A tryptophan on a loop just ahead of the Cys-X-X-Cys motif marks the site on this target, a thioredoxin family protein from Bacillales. The binder is a nanobody. Every structure and binding effect described here is computed, and none has been tested experimentally.

Target sequence: MENINGLQQYTDLVNGKKPVVLFFSADWCSDCRFIDTFFDGIIEDYEAKFDFYKVNPDSQKEICEKANVMGIPSFVAYQDGRVIAEFISNSGKTKAEIENFLRTAEVKVIS

Starting nanobody: DVQLVESGGGLVQAGGSLRLSCAASGFTFGEKFMYWGRQAPGKGREWVSGINVDGGETAYASSVKGRFTISRDNAKNTLYLQMNNLKPEDTALYYCARDTGSSGRLSQLLYWGQGTQVTVSS

In silico complex, binder last:
Amino acid sequence: MENINGLQQYTDLVNGKKPVVLFFSADWCSDCRFIDTFFDGIIEDYEAKFDFYKVNPDSQKEICEKANVMGIPSFVAYQDGRVIAEFISNSGKTKAEIENFLRTAEVKVIS
Amino acid sequence: DVQLVESGGGLVQAGGSLRLSCAASGFTFGEKFMYWGRQAPGKGREWVSGINVDGGETAYASSVKGRFTISRDNAKNTLYLQMNNLKPEDTALYYCARDTGSSGRLSQLLYWGQGTQVTVSS
Repeated sequence: MENINGLQQYTDLVNGKKPVVLFFSADWCSDCRFIDTFFDGIIEDYEAKFDFYKVNPDSQKEICEKANVMGIPSFVAYQDGRVIAEFISNSGKTKAEIENFLRTAEVKVIS
Repeated sequence: DVQLVESGGGLVQAGGSLRLSCAASGFTFGEKFMYWGRQAPGKGREWVSGINVDGGETAYASSVKGRFTISRDNAKNTLYLQMNNLKPEDTALYYCARDTGSSGRLSQLLYWGQGTQVTVSS
């Protein structure tokens, strides 16, 4: 999963026709490390429908501001300039909850 | 005040087992994900294992998966780590941690115990 490198890339991705999921995550965050143990399997299950990118909140503060992400681990899904789903908090998140977020985003995708 | 107190460490031969405990106080234990970390001499902190609020989901670093088992007893406010088939590379100070919650910014405060030493001899 690739890190976003700056606001221009963020803008291009969120305005794209293919849906994108942004995972706001930092290496010091134990809740984020918990997700890392299963997230590759989720990516494999959903890669046909979503591109996945990681946003480091320490280096990408402007992206976090634009996405209204005030805590991590958090997820925001975009398509064609629209937020199609979000799961934003500073609390731990389980595999089941993240899969539910992705199913919610999936329903909102425009073909 | 948040307190996390680890115990159960010691000296053990390779292939042996130890069970670590972490006694928690000063917060609602059953509402927090809990974690074990370790730090070997001259190395940075390593995330080892985590468990959700009711124990229904657990996660492990690849270096310990299949050998370590995390569990919790919410009635006793206690976190556990069962360590089996211990190896010399498992030698470290082991500490428990909790999810720190929101700080109102993207930074998080982590609460860590003082740790319990595990030493695995060959």

Numbering runs sequentially along each chain, without an antibody scheme. At the start, binder Phe33, Tyr35, Trp47 and Ala59 gather around target Phe34, on a helix, while CDR3 reaches the target loops carrying Trp28 and Met70. All substitutions are in the binder, and each design is compared with the parent sequence, meaning the best design up to that point.

## Design 1: F33L

Swapping in F33L is predicted to leave a far weaker binder. In the parent sequence, Phe33 of CDR1 rests against target Phe34, Gly92 and Lys93. The variant cannot be placed reliably on the target, perhaps because leucine lacks the broad, flat face of the ring. Phe33 stays.

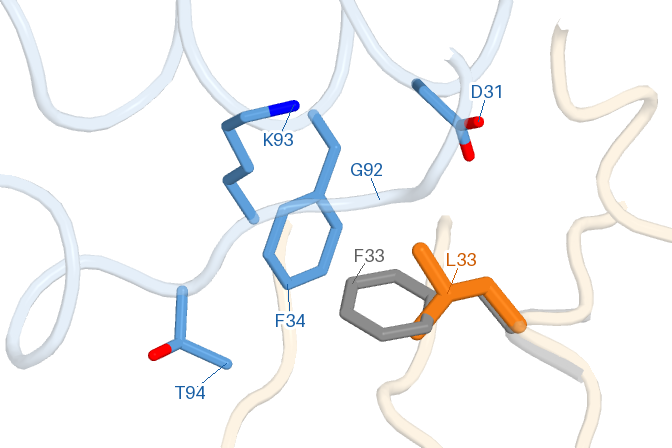
F33L near target Phe34, Gly92 and Lys93, with the old side chain gray, the new one orange and target residues blue. In every panel, a dashed line is a polar contact in that particular model; some don't hold up in repeat predictions, and the text doesn't count them.

## Design 2: A59N+Q108L

Under A59N+Q108L, modeled binding is severely impaired, and the pair is dropped. Ala59 of CDR2 lies against target Phe34 and Thr37, and Gln108 of CDR3 against target Trp28. The variant has no dependable bound structure, and either substitution could be responsible.

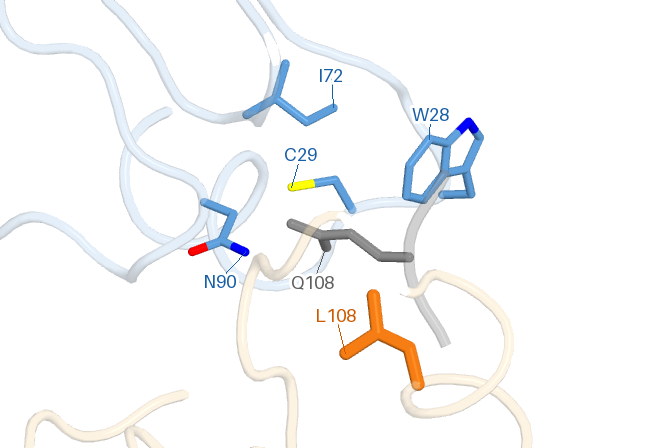
Q108L beside target Trp28, Ile72 and Asn90.

## Design 3: F33Y+L106Y

When F33Y+L106Y enters the parent sequence, predicted binding is greatly weakened. One substitution adds a hydroxyl to the ring beside target Phe34, and the other enlarges a CDR3 side chain touching target Met70 and Gly71. Crowding is possible at either spot, but the complex is too uncertain to tell. Neither is kept.

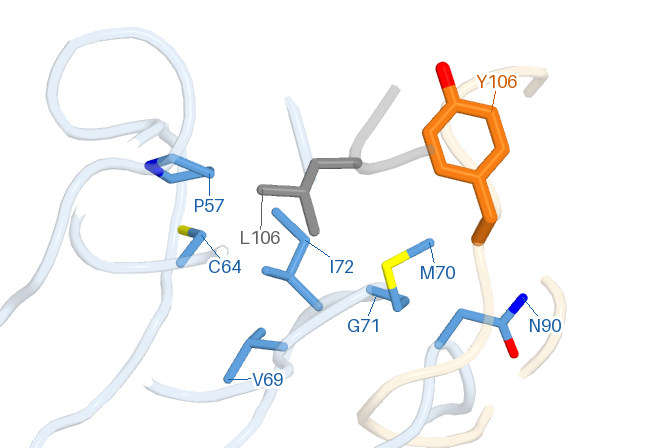
L106Y beside target Met70, Gly71 and Ile72.

## Design 4: S102G+L109G

The S102G+L109G variant looks like a better binder in the model and becomes the parent sequence. The contacts do not explain why: position 102 only grazes target Asn90 before and after, and position 109 has no lasting contact. The glycines may let CDR3 bend more comfortably.

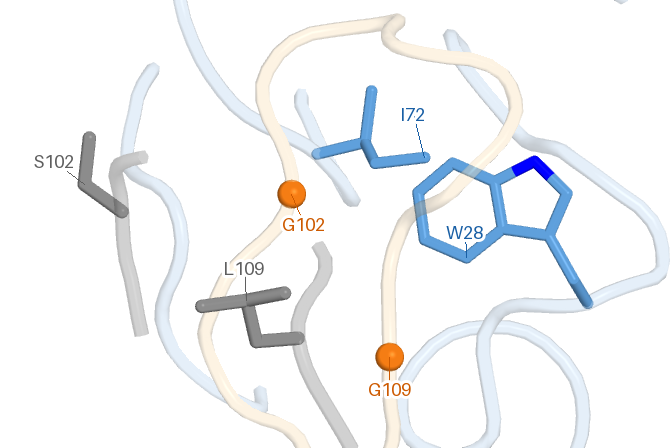
S102G+L109G with target Trp28 and Ile72.

## Design 5: F33L

F33L against the new parent sequence is computed to be far weaker, and is discarded. It again removes the ring that meets target Phe34, Gly92 and Lys93, and no clear binding mode emerges. The CDR3 glycines evidently do not compensate.

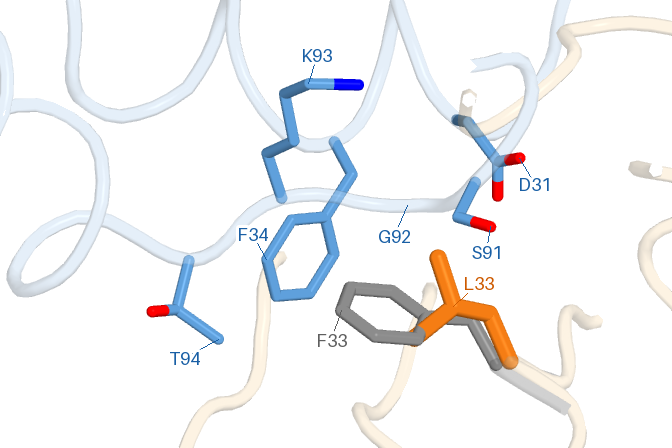
F33L among target Phe34, Gly92 and Lys93.

## Design 6: E57L

Compared with the parent sequence, E57L is expected to bind much more weakly, so Glu57 stays. This CDR2 residue lies along target Thr94 and hydrogen-bonds to the backbone of target Lys95. The variant's placement is unresolved; a hydrophobic side chain may suit this polar edge poorly.

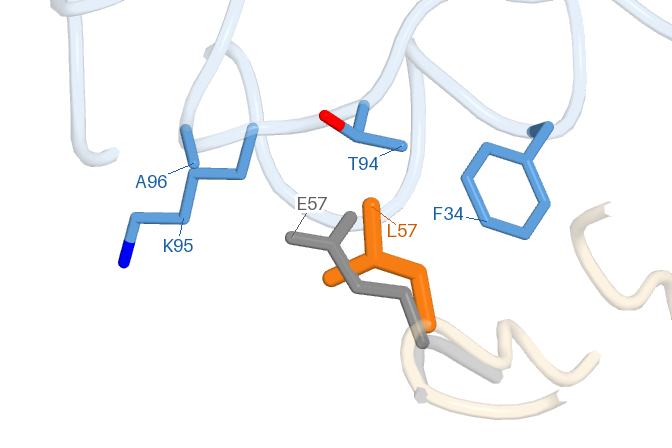
E57L beside target Thr94, Lys95 and Ala96.

## Design 7: F33Y+D99N

Swapping in F33Y+D99N gives a far weaker predicted binder, and the parent sequence stands. Its Asp99, in CDR3, hydrogen-bonds to the backbone of target Ser30 and Asp31 but sits near the negative charge of Asp31. Asparagine removes that charge conflict, while tyrosine alters the ring beside target Phe34. No trustworthy complex results, and the two effects cannot be separated here.

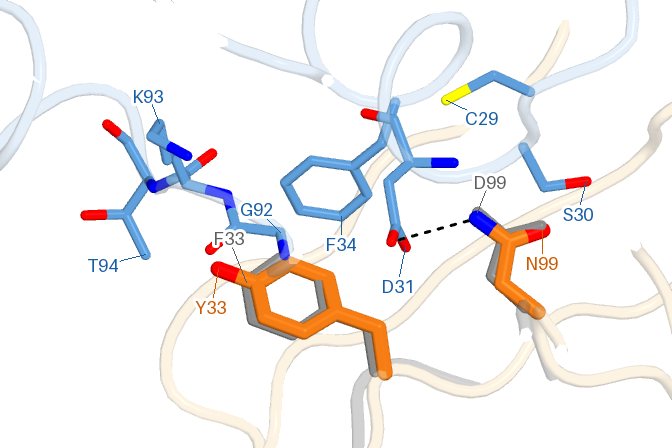
F33Y+D99N with target Ser30, Asp31 and Phe34.

## Design 8: R105Y

Under R105Y, predicted binding is improved, and the substitution is carried forward. Arg105 of CDR3 only brushes target Trp28 and Asp58. Tyr105 settles against target Pro57, Lys61 and Met70, and its backbone hydrogen-bonds to that of Met70. Binder Gln108 also gains contact with target Gly71 and Ile72, including a hydrogen bond to the Ile72 backbone. The ring probably anchors the loop on the nonpolar surface that proline and methionine offer.

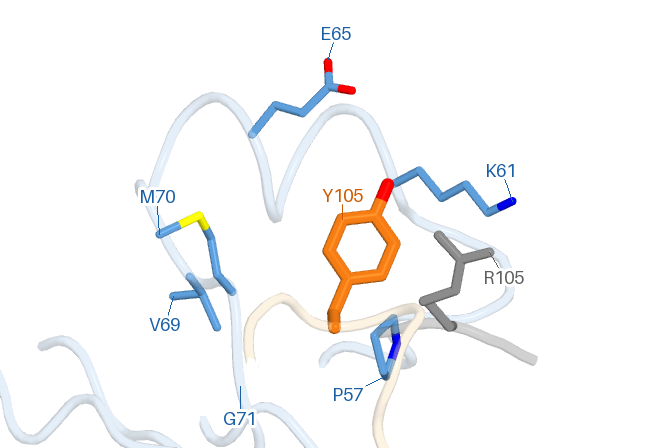
R105Y beside target Pro57, Lys61 and Met70.

## Design 9: F33Y+S107N

When F33Y+S107N is introduced, modeled binding falls sharply, with no settled placement, and the pair is rejected. Ser107 of CDR3 has no persistent contact, whereas binder Phe33 by now also reaches target Thr94. Suspicion therefore falls on the added hydroxyl, although F33Y is not isolated.

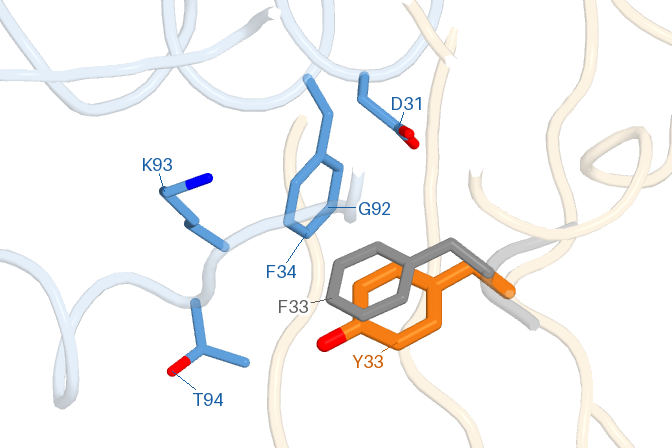
F33Y among target Phe34, Gly92, Lys93 and Thr94.

## Design 10: F33E+Y105I

The F33E+Y105I variant looks like a much worse binder in the prediction and is set aside. It gives up both the ring beside target Phe34 and the ring on target Pro57 and Met70. Its bound geometry is uncertain, but burying a glutamate near target Asp31 would plausibly be costly.

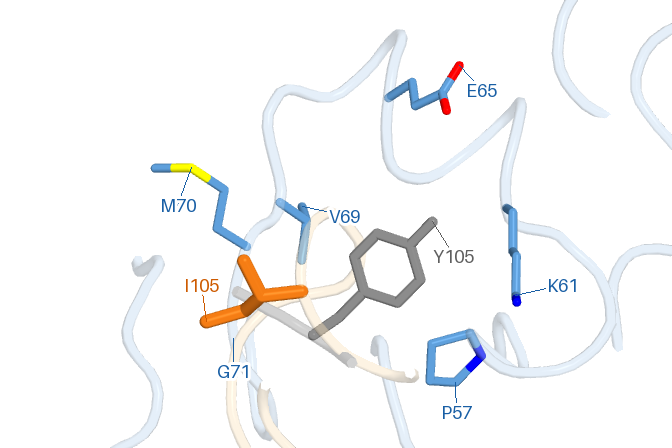
Y105I beside target Pro57, Lys61 and Met70.

## Design 11: F33L+G101S

F33L+G101S is predicted to be far weaker than the parent sequence, which is retained. Gly101 of CDR3 hydrogen-bonds through its backbone to target Asn90. The variant finds no convincing fit, but F33L alone has that effect in earlier designs, so little can be said about serine.

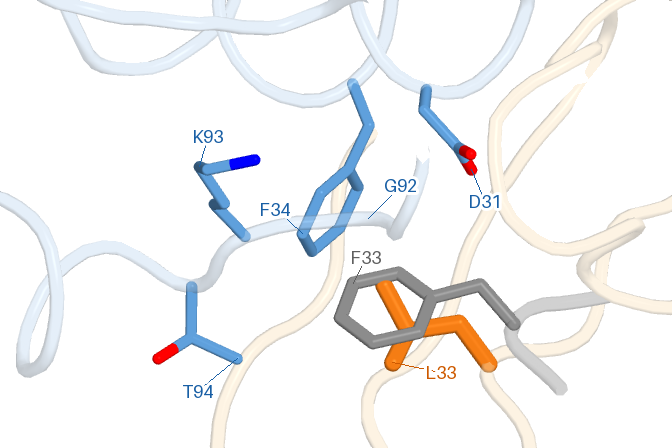
F33L with target Asp31, Phe34 and Thr94.

## Design 12: A59M

Relative to the parent sequence, A59M is expected to bind much less tightly, and alanine stays. Its methyl group fits against target Phe34 and Thr37. Methionine is also nonpolar but much longer, so lack of room is a likely cause, though there is no reliable structure to confirm it.

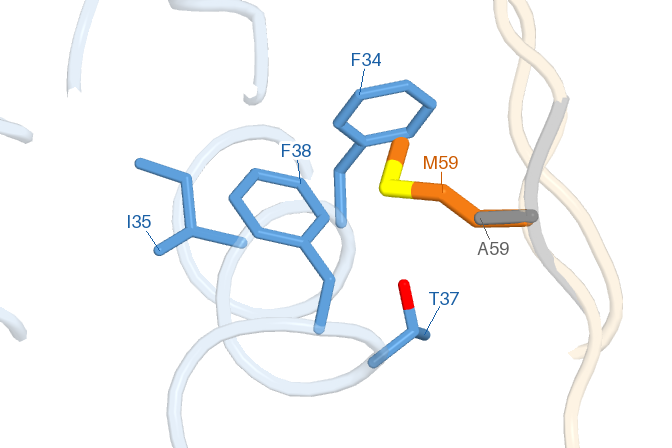
A59M beside target Phe34, Thr37 and Phe38.

## Design 13: F33N+G101E

Swapping in F33N+G101E leaves a far weaker binder in the model, with no well-defined complex. A small polar group replaces the ring against target Phe34, and a charged side chain appears where CDR3 passes target Asn90. Either could disrupt the interface, and neither is kept.

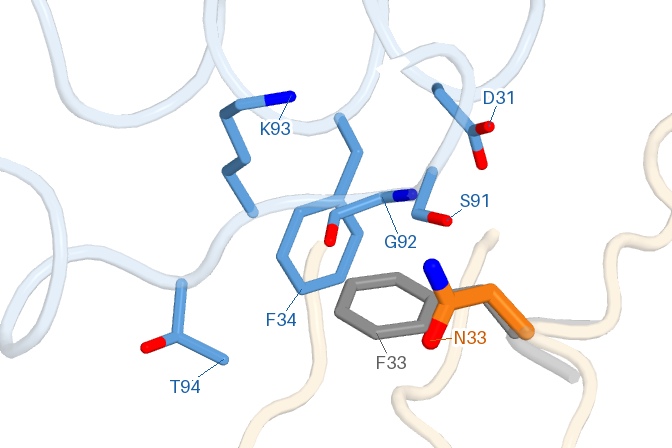
F33N among target Phe34, Ser91 and Gly92.

## Design 14: Y35L

Under Y35L, computed binding is heavily impaired, so Tyr35 remains. This CDR1 residue contacts target Ser30, Asp31 and Phe34 and hydrogen-bonds to Asp31. Leucine offers neither the ring nor the hydroxyl, which may be why the variant cannot be positioned with confidence.

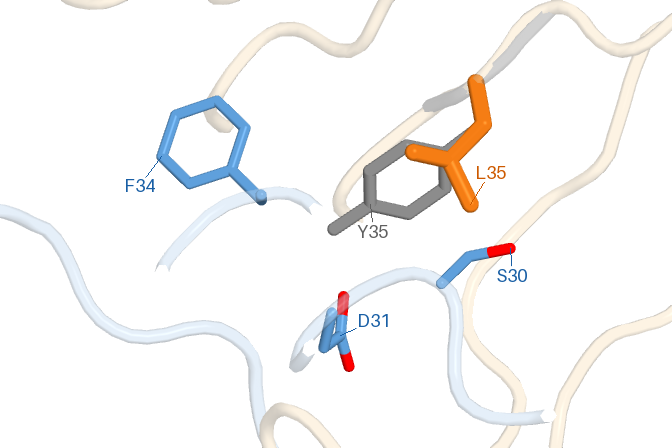
Y35L beside target Ser30, Asp31 and Phe34.

## Design 15: E57D+L110E

When E57D+L110E enters the parent sequence, predicted binding is improved, and both substitutions are carried forward. The shorter Asp57 still touches target Thr94 but loses the bond to the Lys95 backbone. In CDR3, Leu110 only skims target Trp28 and Ser30, whereas Glu110 hydrogen-bonds to both the side chain and backbone of Ser30. Binder Asp99 meanwhile loses its bonds to the target backbone. Glu110 may be the better-placed partner for the start of the helix, where backbone NH groups welcome a carboxylate, but neither substitution is tested alone.

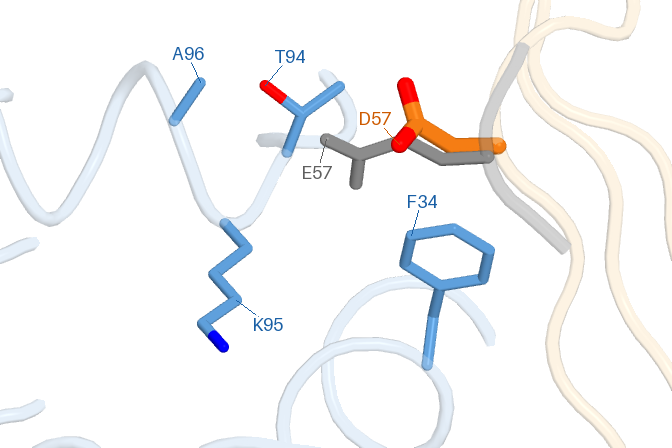
E57D beside target Thr94 and Lys95.

## Design 16: D99H+E110F

The D99H+E110F variant looks like a far worse binder in the model and is dropped. His99 removes the like charge near target Asp31 but makes only glancing contacts. Phe110 lies against target Trp28, Cys29 and Ser30 without the glutamate's hydrogen bonds. The added packing seems a poor exchange, though histidine may share the blame.

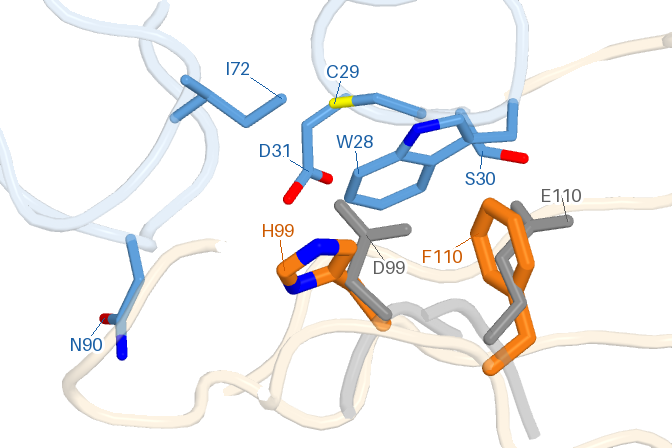
D99H+E110F with target Trp28, Ser30 and Asp31.

## Design 17: F33N

F33N alone is computed to be far weaker than the parent sequence and is not adopted. Its placement is uncertain, and asparagine presumably cannot cover the surface that phenylalanine spans across target Phe34, Gly92, Lys93 and Thr94.

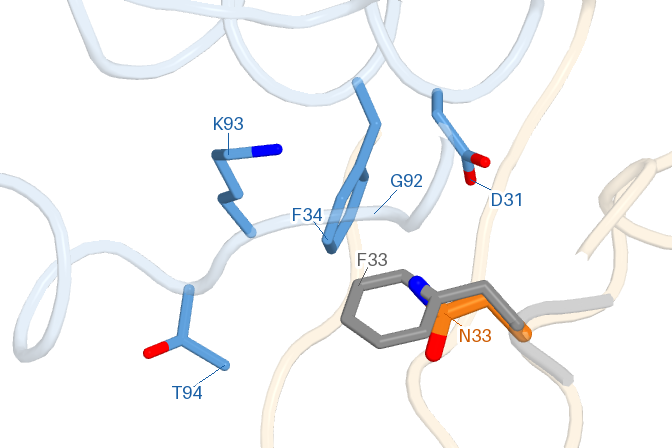
F33N with target Phe34, Lys93 and Thr94.

## Design 18: G101L

Next to the parent sequence, G101L is predicted to bind much more weakly, so glycine stays. Gly101 lightly touches target Asn90, while Leu101 holds no steady contact. Binder Gly102 also loses its backbone hydrogen bond to Asn90, and binder Gln108 loses both its contact with target Trp28 and its bond to the target Ile72 backbone. A bulky side chain here appears to displace the loop.

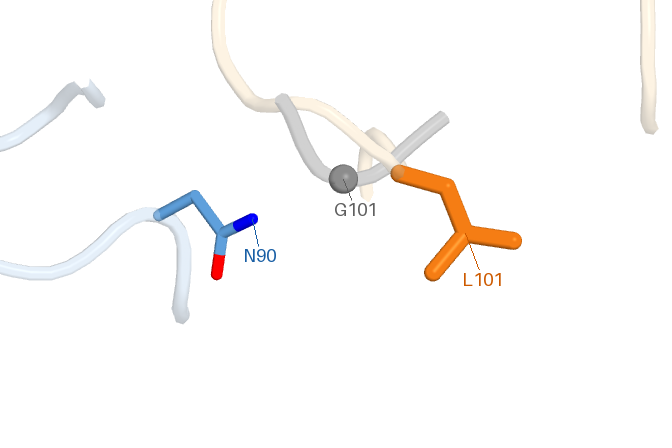
G101L beside target Asn90.

## Design 19: D99N

Swapping in D99N is predicted to give a stronger binder, and it is kept. Asp99 holds a negative charge close to target Asp31. The similarly sized, neutral Asn99 instead hydrogen-bonds to Asp31 and to the backbone of target Asn90, apparently turning repulsion into attraction. This points to F33Y as the problem in design 7, although the parent sequence differs.

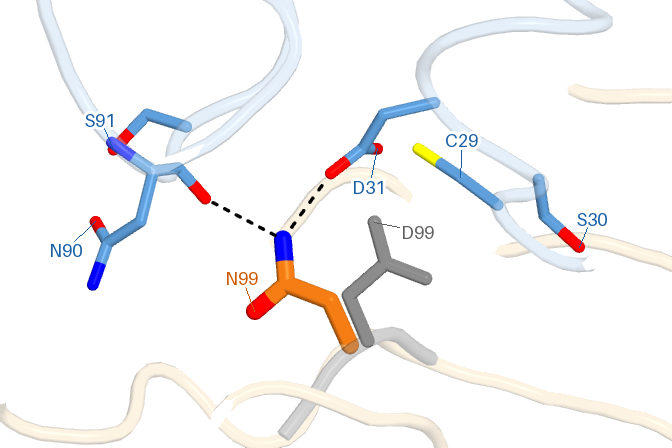
D99N beside target Asp31 and Asn90.

## The best design

Design 19 ranks highest, combining E57D+D99N+S102G+R105Y+L109G+L110E. It is predicted to bind far better than the start, with a confidently modeled interface.

Final sequence: DVQLVESGGGLVQAGGSLRLSCAASGFTFGEKFMYWGRQAPGKGREWVSGINVDGGDTAYASSVKGRFTISRDNAKNTLYLQMNNLKPEDTALYYCARNTGGSGYLSQGEYWGQGTQVTVSS

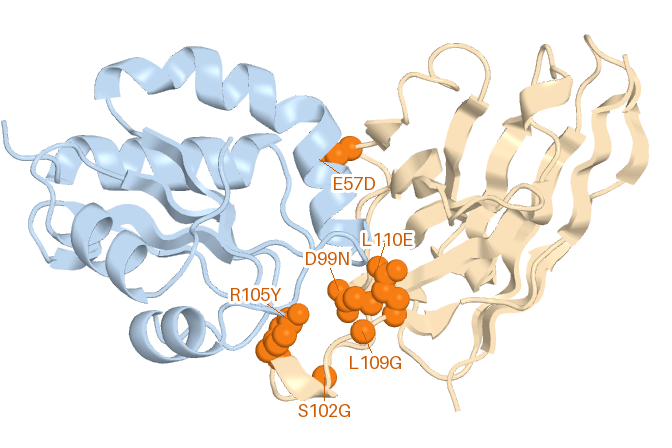
The final complex, with the target pale blue, the binder pale orange and side chains that differ from the start as orange spheres.

## What this target wants

Around target Phe34, the predictions favor an aromatic cluster of binder Phe33, Tyr35 and the unvaried framework Trp47, with a small Ala59 alongside. Position 57 appears to suit an acidic residue against target Thr94, with or without the bond to Lys95.

In CDR3, they favor a neutral hydrogen-bond donor at 99 facing target Asp31, and glycines at 101 and 102 whose backbones reach target Asn90. Binder Tyr105 ends up against target Trp28, Pro57, Asp58, Met70 and Ile72, hydrogen-bonding to Asp58 and the Met70 backbone. Binder Gln108 and Glu110 both touch target Trp28 and supply polar partners for the target's Ile72 backbone and Ser30, respectively.

The predictions argue against replacing binder Phe33, putting leucine at 35 or 57, adding bulk at 59 or 101, and leaving a negative charge at 99.